The target was an AraC family transcriptional regulator from Enterobacterales, possibly just one domain of it.

Target sequence: MKIYNNELLGIFSLQEVLSIASNIEISNAMLILPIIFHKKSLDYLAHKRTNTLSFQDLLLTKPEIIVSINKRFYNFLPSSVNCVSLCLENGIAELQHGKLAFKKKLILDNAIPFIGKRAVKIQAASINVARLLLEEPHNIYDICGVRL

Starting minibinder: MDLEEFKRVKKLLYRAKRMKGGSEELTFEDLVELVKTLTPEERKLFKKFLKALGMEELWEEMVEEVKKQE

This is the structural model for those sequences.
Amino acid sequence: MKIYNNELLGIFSLQEVLSIASNIEISNAMLILPIIFHKKSLDYLAHKRTNTLSFQDLLLTKPEIIVSINKRFYNFLPSSVNCVSLCLENGIAELQHGKLAFKKKLILDNAIPFIGKRAVKIQAASINVARLLLEEPHNIYDICGVRL
Amino acid sequence: MDLEEFKRVKKLLYRAKRMKGGSEELTFEDLVELVKTLTPEERKLFKKFLKALGMEELWEEMVEEVKKQE
């Protein structure tokens, strides 16, 4: 429908990705919302047969996901920081030496119908997003064109 | 950075959105405008945030752009 930047969807996105990755660099966490709240990225990464290994692989196979991520990084930066803060406050995650570490799920699967159909896609995409974001930040940011 | 610092960075970033009028996409130029409004304490915090993201060069570019506009 309309809004990809809902706080509940943002927190759910962070939760689902972190629950698979266990921990990620905090800089990489700033990319969760830019990726998930982009329709083409979400649709591709949620597809059952998608087996994304790296951002370099994405650049070669689906460059349209990558080319606008720098703009989306800035657009989502306030929301990303807000949602990280909420995950920390609610015990979904904790900070460990520059990493965001998963602690527990707050939003359980039985809540998904009340969140909406995008939550189903977000959950389906989460393994591919987690895999992408376990890479070193400087490699990701170089490929994505976000200035370091 | 700890949770309290993250919450303070959140407030700064939302200030930048309010300065722009709320509905338009946030850009590098909007962050340059934000930097112009920061107290010395807020500058240290925002630099610390960008450094935590590995973006020290971006911070330097913002500061240089502020100086060019003075």

Every structure and every change in binding described here came from prediction, and none from measurement.

We begin with E65K, in the binder's fourth helix, where the glutamate had no lasting contact with the target. The complex with the E65K variant was predicted to be far tighter than that with the starting design, and the variant became the running best. Yet the lysine had no lasting contact either. Reversing the charge may have eased repulsion in this glutamate-rich helix, but the contacts do not explain the gain.

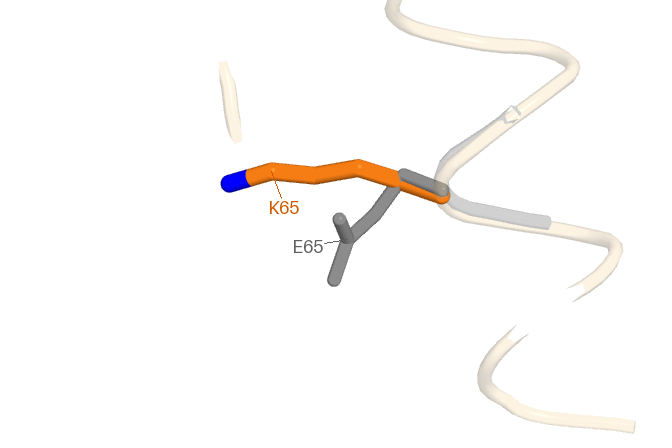
E65K, with no target residue near enough to draw; close-ups show the old side chain in gray, the new in orange and target residues in blue. These views use one predicted model apiece and draw its polar contacts as dashes; the text counts only contacts that most of the models share.

The second trial was F6S, in the first helix, where the phenylalanine rested against the target's I26 and V84. In the presence of F6S, predicted binding was greatly diminished. The serine formed a hydrogen bond to the target's S85 but gave up both nonpolar contacts. A small hydroxyl group was probably poor compensation for leaving that greasy patch uncovered.

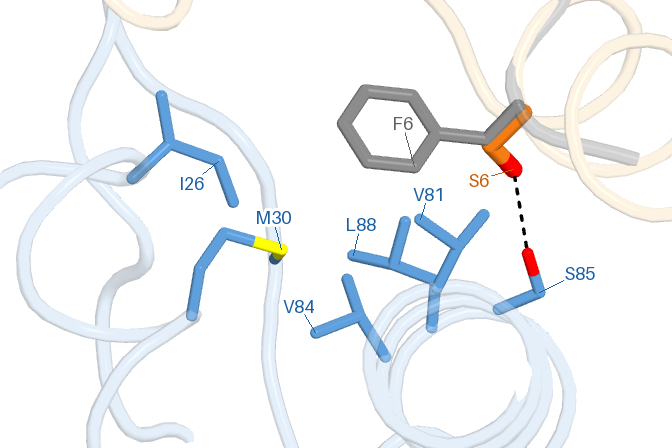
F6S, with the target's I26, V84 and S85 among the residues drawn.

Next came L58V, in the fourth helix, where the leucine only grazed the target's Y74 and R147. With L58V applied, binding was predicted to be enhanced, and the swap was carried forward. The valine settled against R147. Arginine offers a stretch of hydrocarbon below its charged tip, and a shorter, branched side chain may have fitted there more neatly.

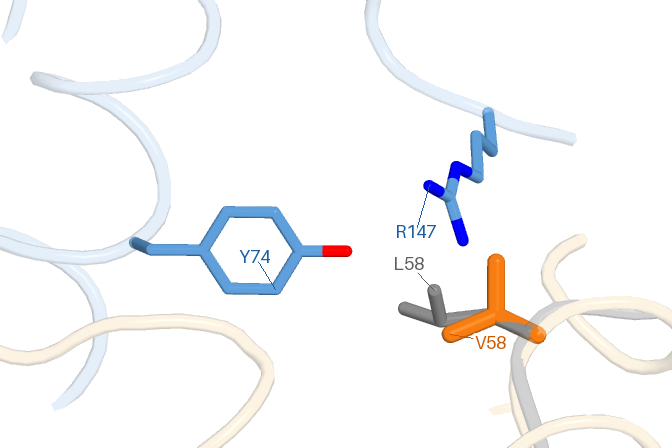
L58V beside the target's Y74 and R147.

Trial four combined F28Q and F49M. In the second helix, F28 lay against the target's Y74, and in the third, F49 covered the target's L77 and V81. The predicted effect was unfavorable for binding. The glutamine still met Y74, but the methionine lost V81 and only brushed L77. Thinner nonpolar packing is a plausible cause, although removing these rings could also have loosened the binder's own core, and we cannot assign the loss to either swap.

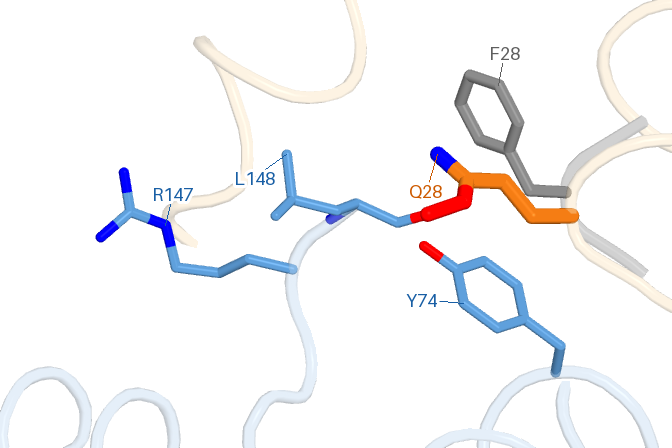
F28Q, with the target's Y74, R147 and L148.

D2T changed a loop residue near the binder's N-terminus that made only glancing contact with the target's L95. Against the target, the D2T form was predicted to perform on a par with the running best, which stayed in place. The threonine touched L95 just as lightly, suggesting that the negative charge here mattered little.

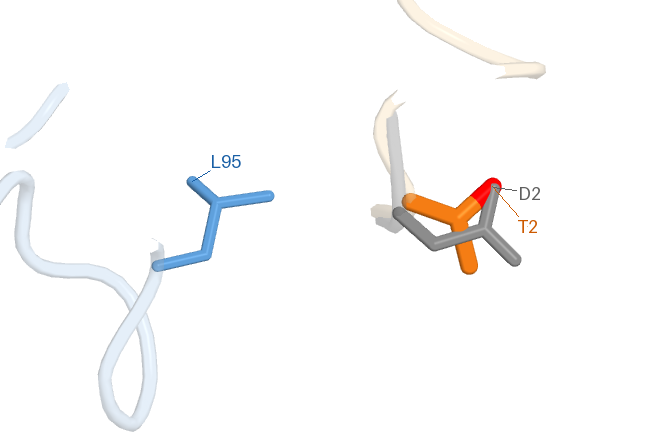
D2T near the target's L95.

Trial six paired F6I with V58L, a return to the original leucine. In the running best, F6 sat against the target's I26, V84 and L95, and V58 against its R147. The complex with this variant was predicted to be about as tight as before, and neither swap was kept. The isoleucine packed against S85 and L95, while the leucine leaned on Y74. Since valine had earlier beaten leucine at position 58, a gain from F6I may have offset a loss there.

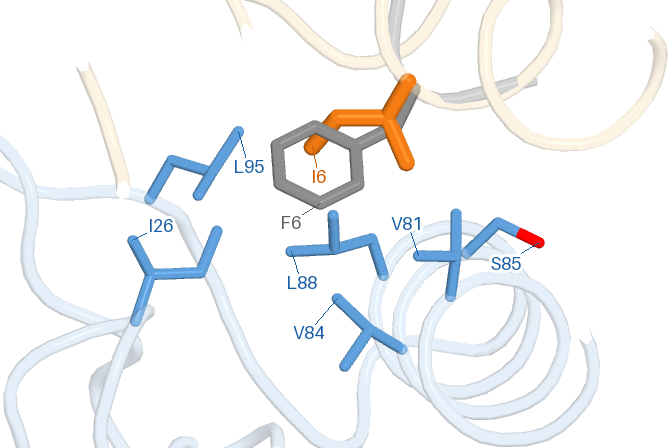
F6I, with target residues including I26, V84, S85 and L95.

We then come to T27D, in the loop before the second helix, where the threonine skimmed the target's Y74. In the presence of T27D, predicted binding appeared essentially unaffected, and the running best stood. The aspartate skimmed Y74 too. Elsewhere, the binder's F6 picked up the target's V81 and its M55 picked up L148, so added contacts did not necessarily mean a better design.

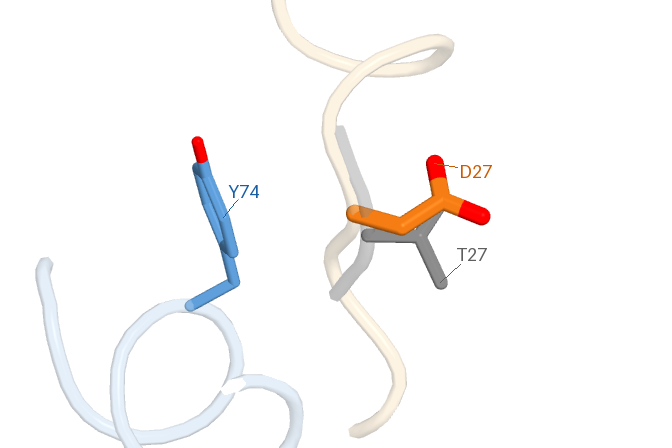
T27D near the target's Y74.

Trial eight was M1W, at the binder's very first residue, which only brushed the target's L95. With M1W applied, predicted binding was sharply reduced. The tryptophan had the same faint contact with L95, so its large ring found no new surface to cover. That accounts for the absence of a gain, but leaves the size of the loss unexplained.

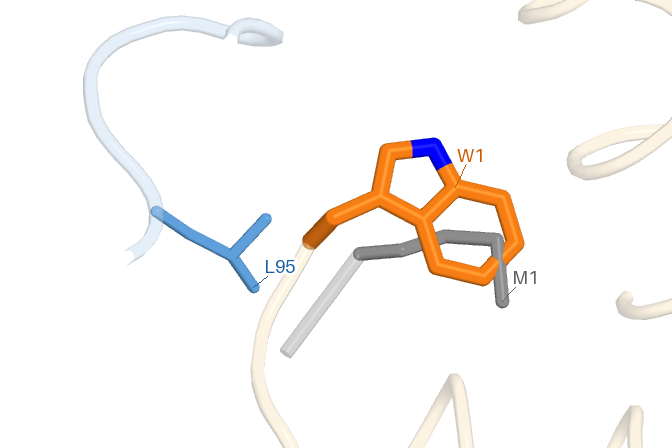
M1W near the target's L95.

V58T altered the valine that rested on the target's R147. The predicted effect was neutral for binding, and valine stayed. The threonine made only light contact with the target's Y74, R147 and L148, while the binder's F6 gained V81. Threonine has nearly the shape of valine, with a hydroxyl replacing one methyl, so compact shape may have mattered more here than a purely nonpolar surface.

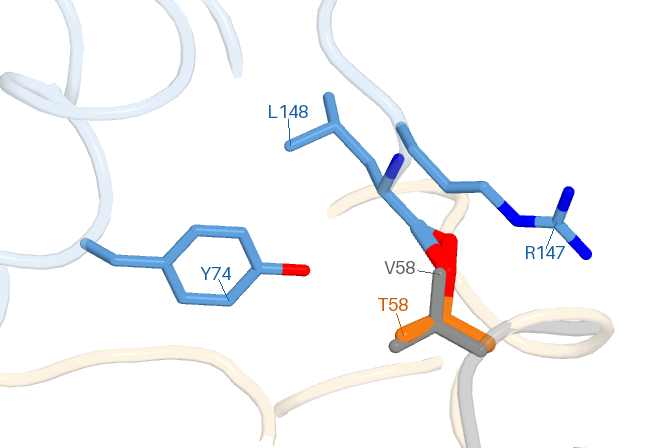
V58T, with the target's Y74, R147 and L148.

The tenth trial was K10R, in the first helix, where the lysine lay along the target's N82. Against the target, the K10R form was predicted to do about as well as the running best, and it was not adopted. The arginine kept that packing and added a hydrogen bond to N82. Such a bond must compete with water, which may be why either long, positive side chain served.

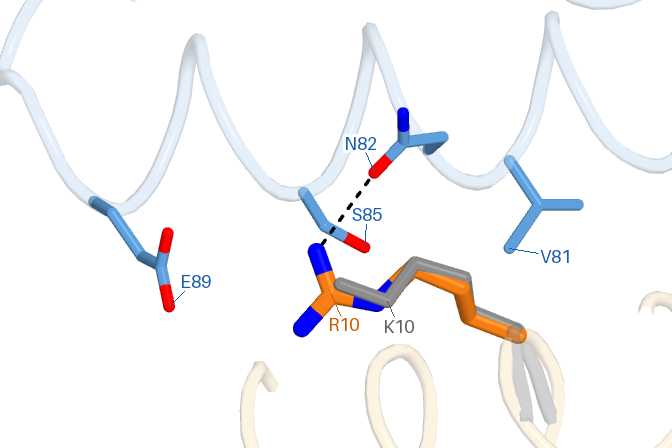
K10R, with the target's V81, N82, S85 and E89.

Trial eleven joined M1E and L13M. M1 grazed the target's L95, while L13, in the first helix, nestled against its L77, P78 and V81. The complex with this variant was predicted to be much weaker than that with the running best. The glutamate made no steady contact, and the methionine kept the leucine's partners.

Around them, the binder's Y14 lost the target's P78 and its F49 lost L77. There were gains too, with the binder's F6 reaching V81, K10 hydrogen bonding to N82, and E25 forming a backbone hydrogen bond to N75. The flexible methionine may have unsettled the nonpolar packing, but position 1 had already proved sensitive, so either swap could have been responsible.

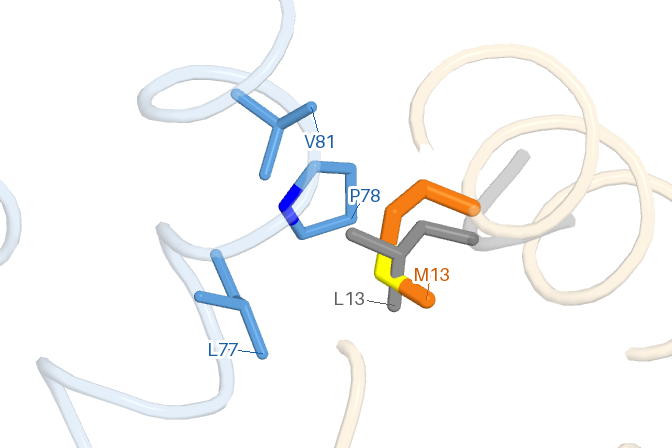
L13M against the target's L77, P78 and V81.

E25D shortened a loop glutamate that formed a salt bridge with the target's K71 and touched its N75. In the presence of E25D, predicted binding appeared unchanged, and the glutamate was retained. The aspartate preserved the bridge and packed against both K71 and N75. The loop and the lysine were probably flexible enough to accommodate the shorter acid.

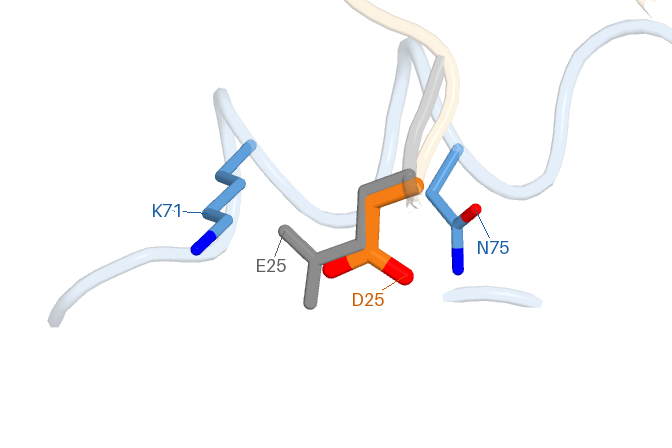
E25D, with the target's K71 and N75.

Trial thirteen brought together F6L and T27D. F6 was packed against the target's I26, V84 and L95, and T27 lightly touched its Y74. With both applied, binding was predicted to be enhanced, and the pair entered the running best. The leucine packed only against I26, and the aspartate still skimmed Y74. Meanwhile, the binder's E25 lost its contact with the target's N75, and its F28 lost Y74.

Because T27D alone had been neutral, F6L was the likelier source of the gain, at least with the aspartate present. Leucine suits a helix well and may have fitted more comfortably than the ring, though the contacts themselves showed no advantage.

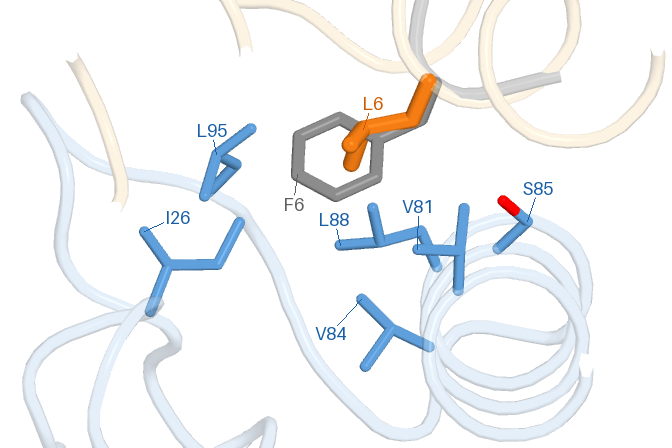
F6L, with target residues including I26, V84 and L95.

Next was V9I, in the first helix, where the valine only just reached the target's V81. The predicted effect on binding was neutral, so the swap was left behind. The isoleucine did pack against V81. With the binder's L13 and F49 already covering that residue, an extra carbon may have had little to add.

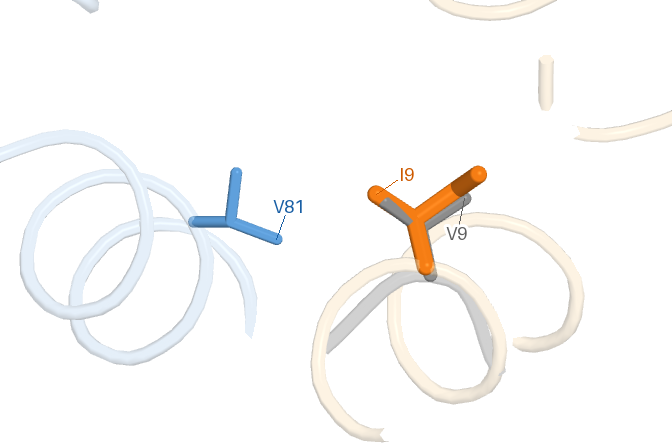
V9I beside the target's V81.

L53I changed a leucine in the third helix that sat against the target's I26, S27 and M30. Against the target, the L53I form was predicted to match the running best, and leucine remained. The isoleucine held the same contacts. This largely nonpolar patch seemed to accept either branching pattern in a side chain of that size.

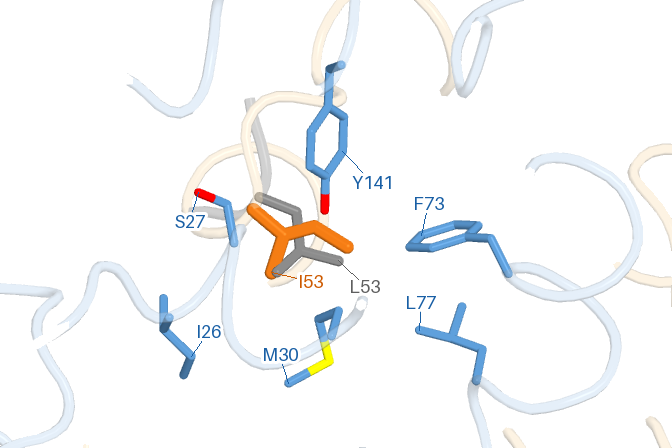
L53I, with the target's I26, S27 and M30 among the residues drawn.

Trial sixteen was L31A, in the second helix, where the leucine pressed against the target's Y74. The complex with the L31A variant was predicted to be less tight than that with the running best. The alanine had no lasting contact with the target. Its methyl group was presumably too short to reach the tyrosine, and it may have left a gap within the binder as well.

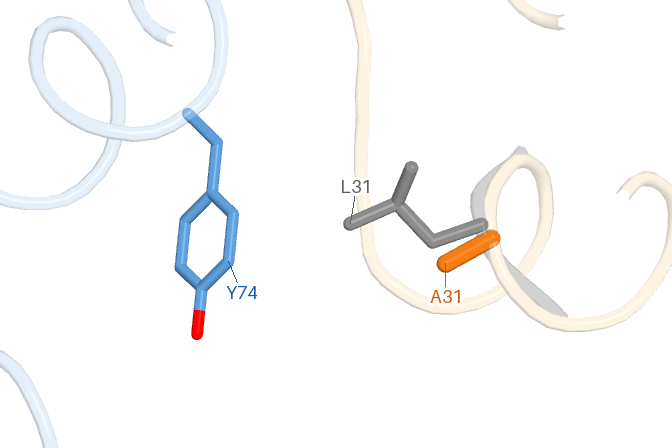
L31A near the target's Y74.

E24Y and L26W came together in the loop before the second helix. E24 brushed the target's N75, while L26 made a backbone hydrogen bond to N75 and packed on the target's P78. In the presence of the pair, predicted binding was diminished. The tyrosine still only brushed N75, and the tryptophan kept the leucine's contacts while adding a hydrogen bond to the backbone of Y74.

Elsewhere, the binder's F28 gained the target's L148 and its M55 gained Y141, but its K17 lost P78. The bulky rings may have crowded the loop and shifted the fit, although their separate effects are unknown.

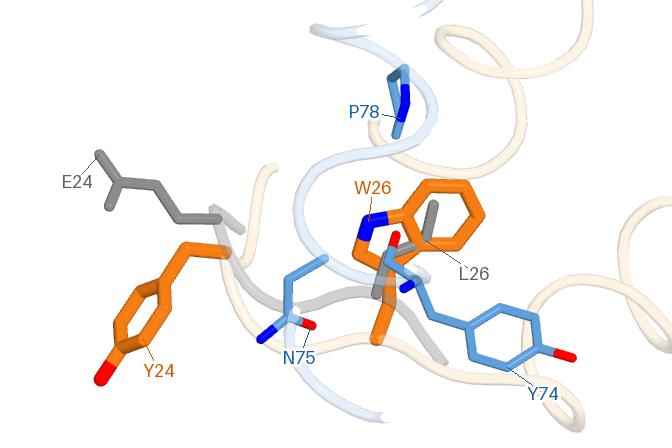
L26W and E24Y, with the target's Y74, N75 and P78.

Trial eighteen combined L6Q and L53R. Both leucines touched the target's I26, and L53 also met its S27 and M30. With these swaps applied, predicted binding was greatly reduced. The variant could not be placed on the target with any confidence, so we have no new contacts to read. A polar amide and a charged arginine probably both suited this nonpolar patch poorly, but we cannot divide the loss between them.

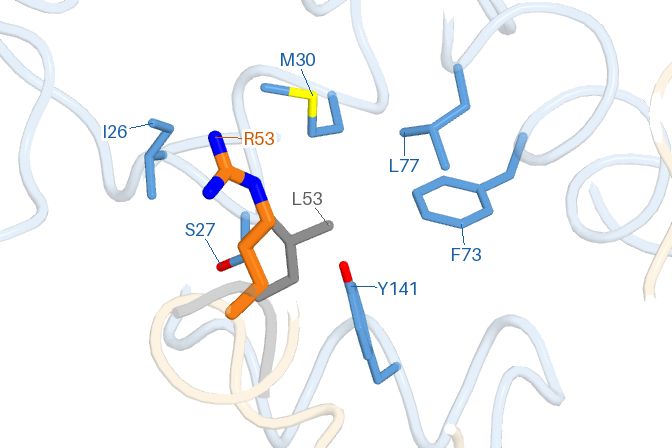
L53R, with the variant overlaid on the earlier design's pose, near target residues including I26, S27 and M30.

L6I replaced the leucine resting on the target's I26. The predicted effect was neutral for binding, and leucine was kept. The isoleucine packed against the target's S85 and L95 instead, as it had in trial six. This region apparently offered more than one workable seat for a medium-sized nonpolar side chain.

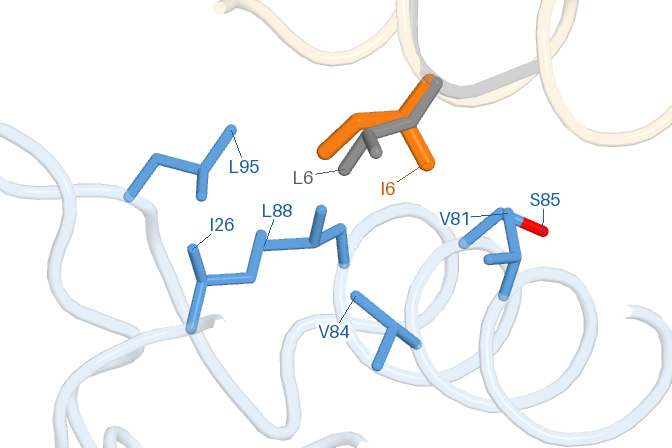
L6I, with target residues including I26, S85 and L95.

The best design overall was therefore the one from trial thirteen, carrying F6L, T27D, L58V and E65K. It had a confidently modelled interface and was predicted to bind far better than the starting design.

Final sequence: MDLEELKRVKKLLYRAKRMKGGSEELDFEDLVELVKTLTPEERKLFKKFLKALGMEEVWEEMVEKVKKQE

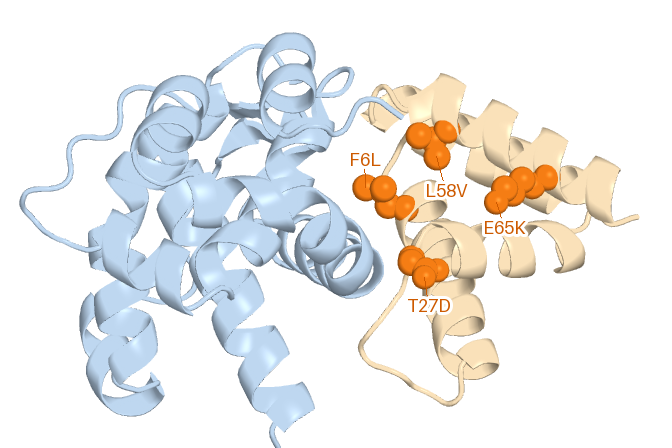
The final complex, with the target in pale blue, the binder in pale orange and the side chains that differ from the start as orange spheres.

So what did this target want from a binder? The predictions favored nonpolar side chains of moderate size over its helical surface. At the target's I26, that meant leucine or isoleucine at binder position 53 and leucine at position 6, where isoleucine did as well on neighboring residues. The binder's L13 and F49 covered the target's L77 and V81, its L26 met P78, and its L31 supplied the reach to Y74 that alanine lacked. The binder's L3, K7, Y14, K17 and M55 also contributed contacts, including a salt bridge from K7 to the target's E89, but were never varied.

Around that core, the predictions accepted lysine or arginine at binder position 10, either acid at 25, and a compact valine or threonine at 58. They strongly favored lysine over glutamate at 65, despite its lack of steady contact. They argued against polar side chains on the I26 patch, trimming L31, and replacing M1 with tryptophan, and less specifically against the paired swaps at 1 and 13, at 28 and 49, and at 24 and 26. Throughout, an extra hydrogen bond was no assurance of better predicted binding, and keeping the nonpolar surface covered was the safer guide.